# Mutating a nanobody against a Pantoea fimbrial protein

The starting design is a nanobody that rests its three CDRs and part of its framework against strands and loops of a fimbrial protein from an unclassified Pantoea.

Target: MRSEIINREIMAIWLKSEGSRMQLSALFSGAGLGLACVLLTHSPANASSASAQINFSGTLVYPVPCTFNSAQLDVDLGDMVTTEIDGSNYRVDIDPGMDCTNAANDQLRLRFTGLPASDATLLQTNVNGFAMQFSQGTGNTKLDLNSWHNFDRNAIPVLRVVPVKESSAVLTPGAITALATLQIEYQ

Starting binder: QVQLVETGGGLVQAGGSLRLSCAASGNIFSINDMGWFRQAPGKQRELVAAIPRVGLTNYADSVKGRFTISRDNTKGSVYLQMNSLKPEDTAVYYCAALAEGSDGSLSTYWGRGTQVTVSS

A model of the two together, with the target as the first chain:
Amino acid sequence: MRSEIINREIMAIWLKSEGSRMQLSALFSGAGLGLACVLLTHSPANASSASAQINFSGTLVYPVPCTFNSAQLDVDLGDMVTTEIDGSNYRVDIDPGMDCTNAANDQLRLRFTGLPASDATLLQTNVNGFAMQFSQGTGNTKLDLNSWHNFDRNAIPVLRVVPVKESSAVLTPGAITALATLQIEYQ
Amino acid sequence: QVQLVETGGGLVQAGGSLRLSCAASGNIFSINDMGWFRQAPGKQRELVAAIPRVGLTNYADSVKGRFTISRDNTKGSVYLQMNSLKPEDTAVYYCAALAEGSDGSLSTYWGRGTQVTVSS
């Protein structure tokens, strides 16, 4: 399975085969043939035994919990008026096309990752003093950057982003760009 | 844990070029995004360039077309090629990396910084 767009953790499990070396000598310990056993104790072991250790290894992995429509998600916030940035205006939906039907269980978690602004819960942009805030659901509950948030496979949250200005920032006109990654893992 | 060490700073004439390198050590496989920030005297630290493990790079408007960020994921290294340098680029340049701790949280790790001085 080659590279999905999201960081995955693979659980490696070591399976070790214990060599089955049942020595035939243990089978003779119960034999009551004392006279024959005495004579055989001095046979040189010209019938050499050969043994080899066999090691088995491999990796068991879970399936990826979710898939996305593409490896890259472009979100266009449109034209934004510098004086109207208030933490609510210009909020847009993030629709990665999550399909979690192949997940191994229902208990998942998501995280938006990226380099933080001066407020570590907000995403850094190319413009100093201008950051992005992620949120989920109808109440726009804040999703702290770089932190895991639990969700159930059967209740995939609506994801959104909104621009935020530092209180002391003076914004100048210009293009805004920001980079983030959406990750999904099992809890 | 991750430690970051910047190299390649120094004094350069305007119009010149400089290449910064940042080497990570420790758990380099836990590194996500990396980037370069800078701080000039009397100013706040600002983003210069950011590079995720996969995908688009992001540049401050003031450096687009002149600076190029790149990374080597097998070494945990990030680089900043700075061309057509201007006196306004004079600053301490910091390497930054997001890295996952044992508790699954991401933290930002910073290098000590390297001075870049561009003379006219």

Numbering is sequential along each chain. In CDR3, Leu98 and Leu106 cover a patch around target Thr113, Gly114 and Asn146, while Glu100 forms a salt bridge with target Arg111. In CDR2, Asn58 hydrogen-bonds to target Thr177, and framework residues Phe37 and Leu47 lean on target Gln124.

Every structure and outcome here is a computed prediction, with nothing measured in a lab. Each variant is built on, and compared with, the best design so far, called the parent sequence.

## Leu56Gln and Leu98Trp

Glutamine goes in place of Leu56, which grazes target Gln72 and Leu179, and tryptophan in place of Leu98, which sits against target Gly114 and Asn146. The predicted grip loosens sharply. No reliable binding position emerges. The indole may be too bulky, but either mutation could be responsible.

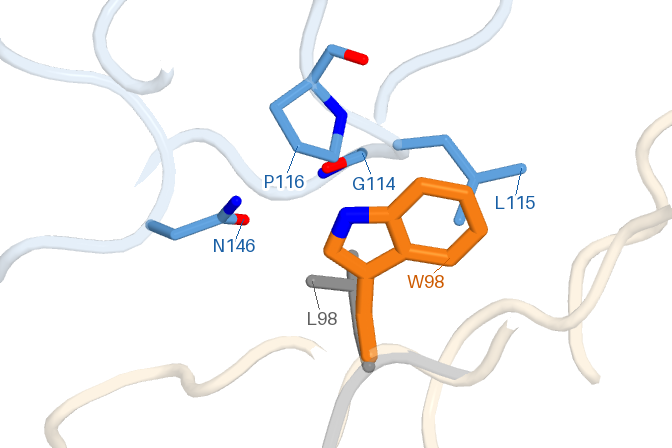
Leu98Trp overlaid on the parent's pose near target Gly114 and Asn146, with the old side chain gray, the new one orange and target residues blue. In every panel, a dashed line is a polar contact in that particular model; the description keeps to bonds found in a majority of the models.

## Leu56Arg and Leu106Gly

This variant has arginine in place of the peripheral Leu56 and glycine in place of Leu106, which nestles among target Arg111, Thr113 and Asn146. The pair shifts predicted binding unfavorably. The binder's placement becomes uncertain, plausibly because glycine removes the leucine's packing, though arginine may contribute.

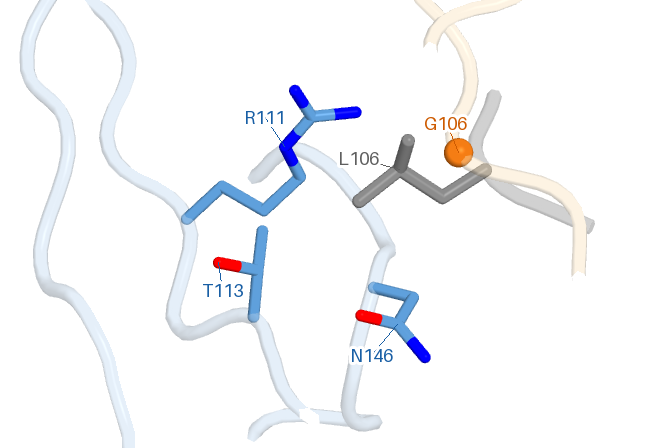
Leu106Gly with target Arg111, Thr113 and Asn146.

## Asn32Ser

The binder takes serine in place of Asn32, a CDR1 residue that just brushes target Gln183. Its modelled grip becomes much looser, with no dependable docking arrangement. So faint an original contact does not explain the loss.

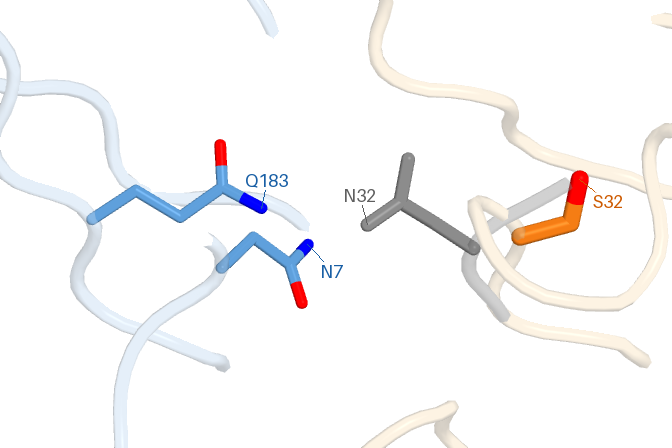
Asn32Ser overlaid on the parent's pose, with target Asn7 and Gln183.

## Leu98Met and Thr108Ile

Methionine goes in place of Leu98, beside target Gly114 and Asn146, and isoleucine in place of Thr108, which rests on target Pro116. As a result, predicted affinity drops steeply, and the complex is poorly defined. Both newcomers are hydrophobic, suggesting that greasiness alone is not enough here.

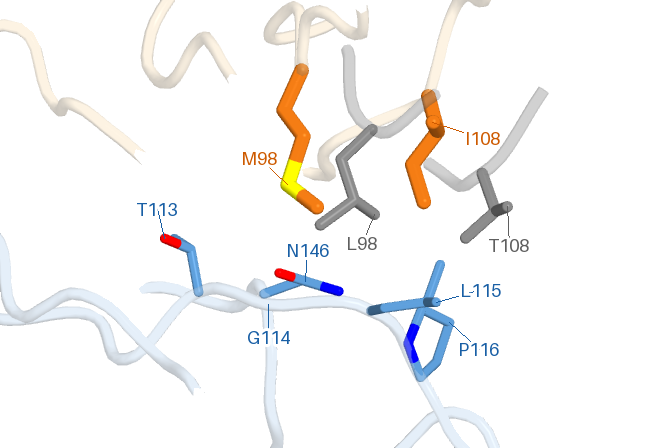
Leu98Met and Thr108Ile with target Gly114, Pro116 and Asn146.

## Leu56Asn

Asparagine goes in place of Leu56, where CDR2 skims target Gln72 and Leu179. This mutation favors predicted binding and joins the parent sequence. Asn56 touches the same residues just as lightly, so contacts offer no clear explanation. A small amide may suit this edge of the interface.

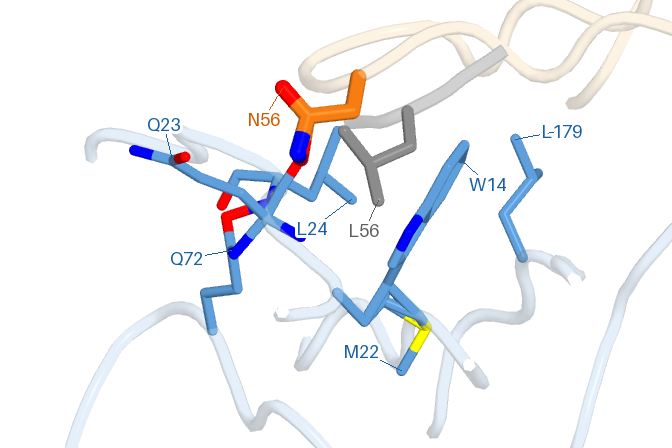
Leu56Asn with target Gln72 and Leu179.

## Asn56Ile and Leu106Val

Isoleucine goes in place of the new Asn56, near target Gln72, and valine in place of Leu106, against target Arg111, Thr113 and Asn146. Compared with the parent sequence, predicted binding is far worse, with no trustworthy placement. Losing the amide, shortening the leucine, or both could be responsible.

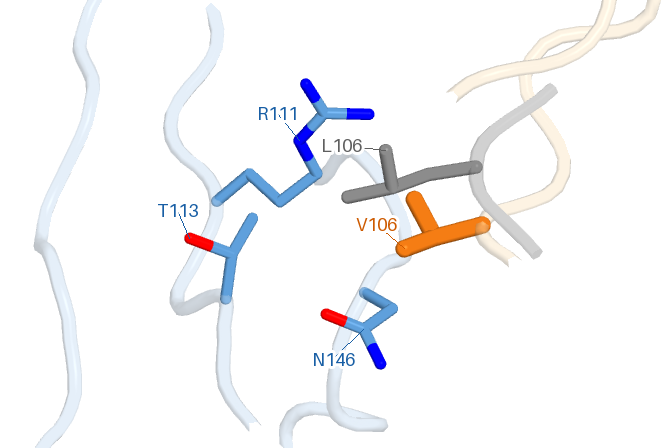
Leu106Val with target Arg111, Thr113 and Asn146.

## Gly55Arg and Leu98Tyr

Here arginine stands in place of CDR2's Gly55, which has no lasting target contact, and tyrosine in place of Leu98, next to target Gly114 and Asn146. The computed grip loosens greatly, and the binder finds no convincing seat. A ring may crowd the target backbone, although arginine's effect cannot be separated.

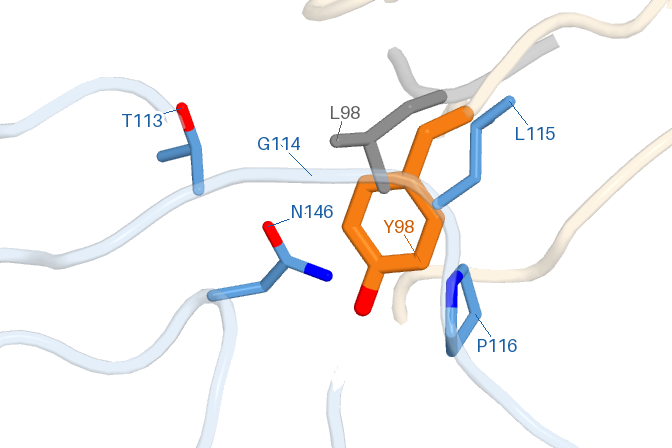
Leu98Tyr with target Thr113, Gly114 and Asn146.

## Glu100Asp and Leu106Phe

Aspartate goes in place of Glu100, which only grazes target Arg111 in this parent, and phenylalanine in place of Leu106, which lies against that arginine, Thr113 and Asn146. Together they shift predicted binding very unfavorably.

Asp100 holds no steady contact, Phe106 keeps the leucine's neighbors, and binder Leu47 gains a backbone hydrogen bond to target Asn128. The shorter acid probably falls short of the arginine, and the ring may fit less well.

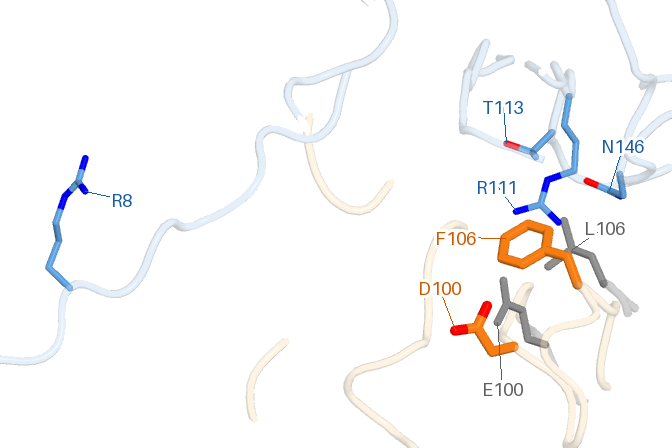
Leu106Phe and Glu100Asp with target Arg111, Thr113 and Asn146.

## Asn58Tyr

The binder receives tyrosine in place of Asn58, which hydrogen-bonds to the backbone and side chain of target Thr177 and touches Leu179. Its predicted grip is thereby loosened.

Tyr58 spreads over target Thr125, Asn126, Thr177, Ala178 and Leu179 and bonds to the Gln124 backbone, while binder Leu47 gains a backbone bond to target Asn128. The broader contact apparently cannot replace the amide's bonds to Thr177.

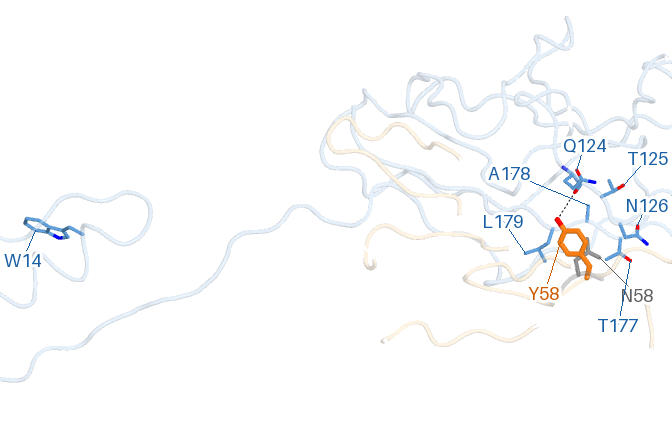
Asn58Tyr with target Gln124, Asn126, Thr177 and Leu179.

## Gly55Asp and Leu106Asp

Aspartate goes in place of both Gly55, which stays clear of the target, and Leu106, beside target Arg111, Thr113 and Asn146. Expected affinity falls a long way, and no reliable complex forms. An acid could pair with the arginine, but partly burying it may cost more than that returns.

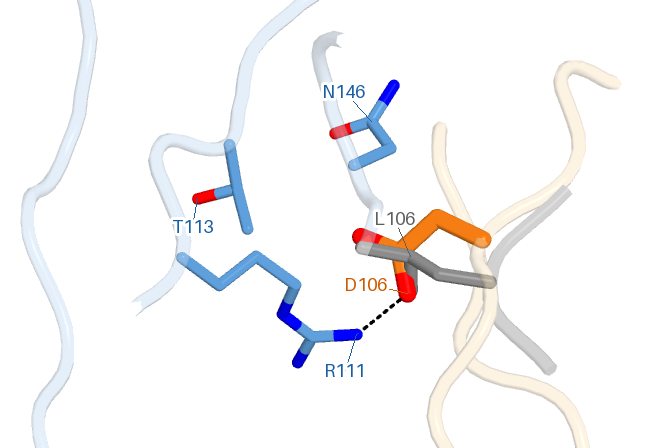
Leu106Asp with target Arg111, Thr113 and Asn146.

## Leu106Thr

The sole mutation is threonine in place of Leu106, on the target's Arg111, Thr113 and Asn146 patch. It strongly disfavors modelled binding. Thr106 hydrogen-bonds to Arg111 and still meets Asn146, but loses Thr113. Polar residues also present carbon surfaces, and covering them with leucine seems worth more than the new bond.

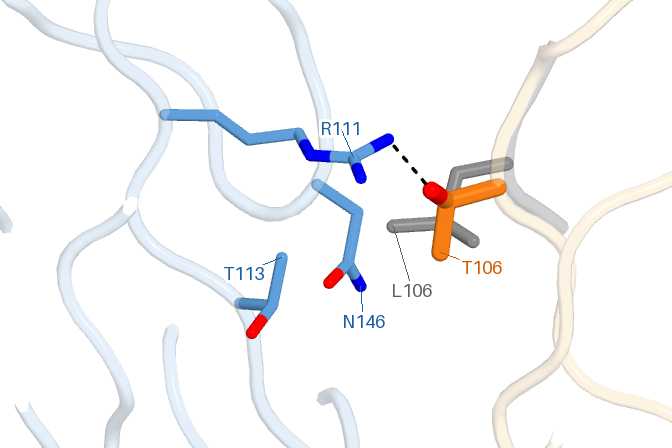
Leu106Thr with target Arg111, Thr113 and Asn146.

## Gly55Leu

Leucine goes in place of Gly55, which makes no consistent target contact. The predicted grip loosens. Leu55 merely brushes target Ala71, so the cause may lie within CDR2, where glycine could allow backbone angles that other residues find costly.

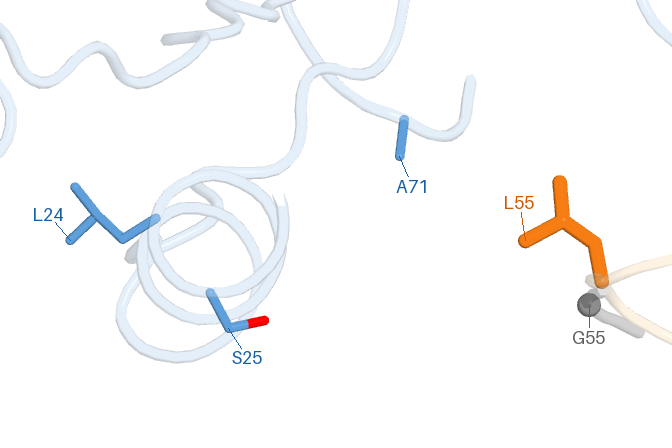
Gly55Leu with target Leu24, Ser25 and Ala71.

## Tyr59Arg and Leu106Gln

Arginine goes in place of CDR2's Tyr59, which skims target Asn126 and Thr177, and glutamine in place of Leu106, among target Arg111, Thr113 and Asn146. Predicted binding shifts far in the unfavorable direction.

Arg59 grazes only Asn126, and Gln106 loses Thr113, although binder Glu46 and Leu47 gain hydrogen bonds to target Asn128. As with threonine, poorer packing at 106 is a plausible contributor.

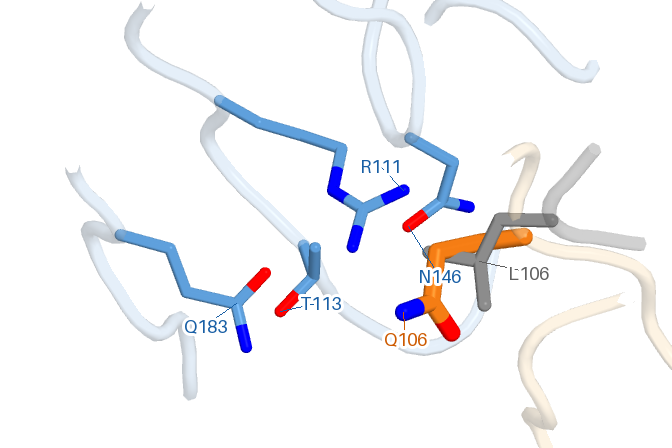
Leu106Gln with target Arg111, Thr113 and Asn146.

## Gly55His and Leu98Phe

The binder gets histidine in place of the noncontacting Gly55 and phenylalanine in place of Leu98, against target Gly114 and Asn146. Its computed grip is greatly loosened, leaving its position unresolved. Loop strain at 55 or a poorly fitting ring at 98 could explain this.

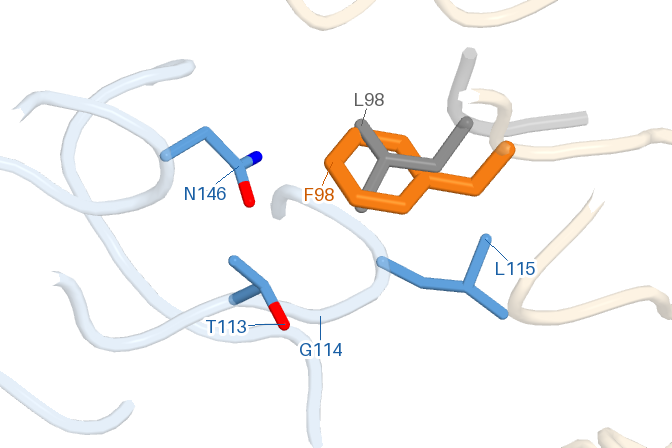
Leu98Phe with target Thr113, Gly114 and Asn146.

## Pro52Ala and Ser107Leu

Alanine goes in place of CDR2's Pro52, which presses on target Leu179, and leucine in place of CDR3's Ser107, which has no stable target contact. Predicted affinity increases, and both mutations enter the parent sequence.

Ala52 only just reaches Leu179, and Leu107 stays off the target. Binder Gln44 gains a hydrogen bond to target Asn128, while binder Asp61 loses its bond to target Asn126. The binder may settle differently, but neither mutation can be credited alone.

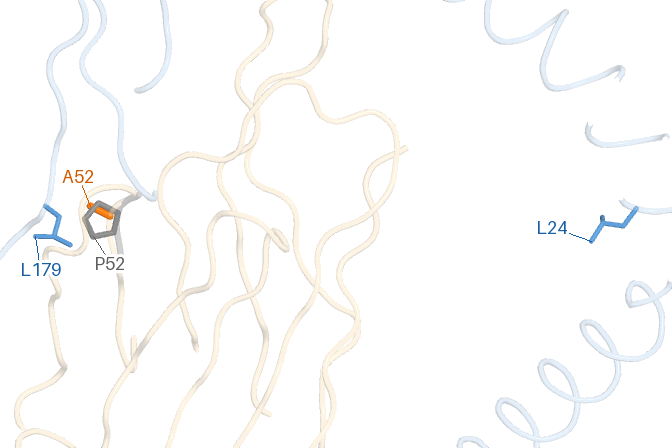
Pro52Ala with target Leu24 and Leu179.

## Ile51Gln

Glutamine goes in place of Ile51, a CDR2 residue in glancing contact with target Leu179. Its influence on predicted binding is about neutral, so the parent keeps isoleucine. Gln51 makes the same light contact. Binder Asp61 regains its bond to target Asn126 while binder Glu100 loses its salt bridge to target Arg111, changes that may offset each other.

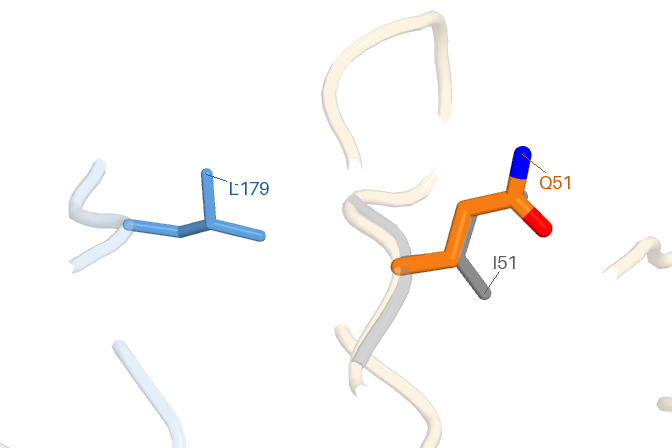
Ile51Gln with target Leu179.

## Asp33Glu and Leu98Lys

Glutamate goes in place of CDR1's Asp33, which lies on target Leu115, and lysine in place of Leu98, now against target Thr113, Gly114 and Asn146. Relative to the parent sequence, modelled binding is much worse, with no credible docking. The longer acid or a buried lysine charge could be at fault.

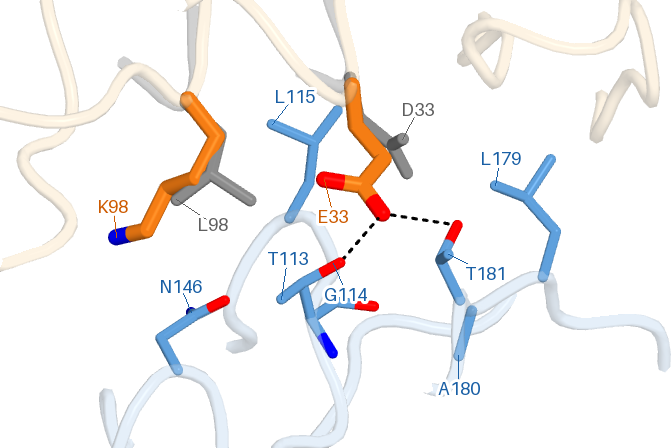
Asp33Glu and Leu98Lys with target Thr113, Gly114, Leu115 and Asn146.

## Asn32Gly and Ser102Tyr

Glycine goes in place of Asn32, now grazing target Thr113 and Gln183, and tyrosine in place of CDR3's Ser102, which has no regular target contact. The predicted grip tightens, and both mutations are kept.

Neither new residue engages the target steadily. Binder Gln44 loses its bond to target Asn128, and binder Glu100 approaches the like-charged target Glu185. These contacts do not explain the gain, which might reflect altered loop shape.

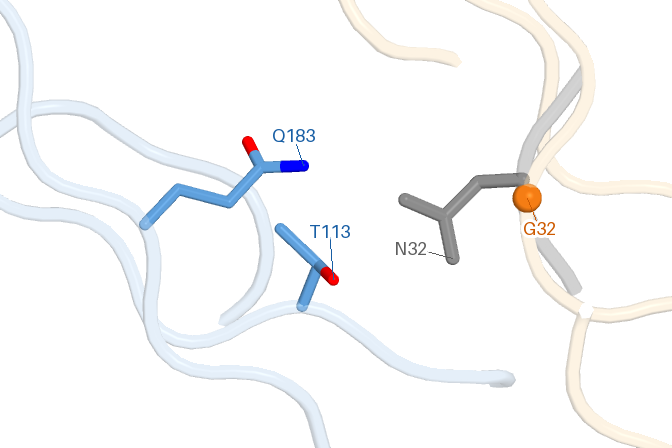
Asn32Gly with target Thr113 and Gln183.

## The resulting design and what the target wants

The best design carries Gly32, Ala52, Asn56, Tyr102 and Leu107, and is predicted to bind far better than the start, with a confidently modelled interface.

Final binder: QVQLVETGGGLVQAGGSLRLSCAASGNIFSIGDMGWFRQAPGKQRELVAAIARVGNTNYADSVKGRFTISRDNTKGSVYLQMNSLKPEDTAVYYCAALAEGYDGSLLTYWGRGTQVTVSS

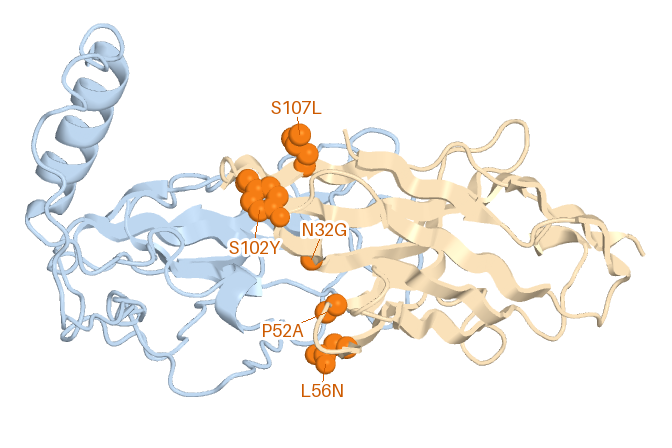
The final complex, with the target pale blue, the binder pale orange and side chains that differ from the start as orange spheres.

The predictions favor leucines at binder positions 98 and 106, covering target Arg111, Thr113, Gly114 and Asn146. Every variant replacing either fares worse, though only threonine at 106 is tested alone. Alongside them, binder Glu100 and the Gly104 backbone hold target Arg111.

In CDR2, the predictions favor small amides: Asn58 bonding to target Thr177, and Asn56, which bonds to target Gln72 in the final model. Binder Asp33, Phe37, Glu46, Leu47 and Thr108 complete the footprint over target Leu115, Pro116, Gln124 and Asn128.

They argue against aromatic, polar or shorter replacements for the two leucines, tyrosine at 58, and giving up Gly55. The predicted gains come from the margins of the interface, but even there the choice matters: at 32, serine is very costly, while glycine is part of a favorable pair in a later parent.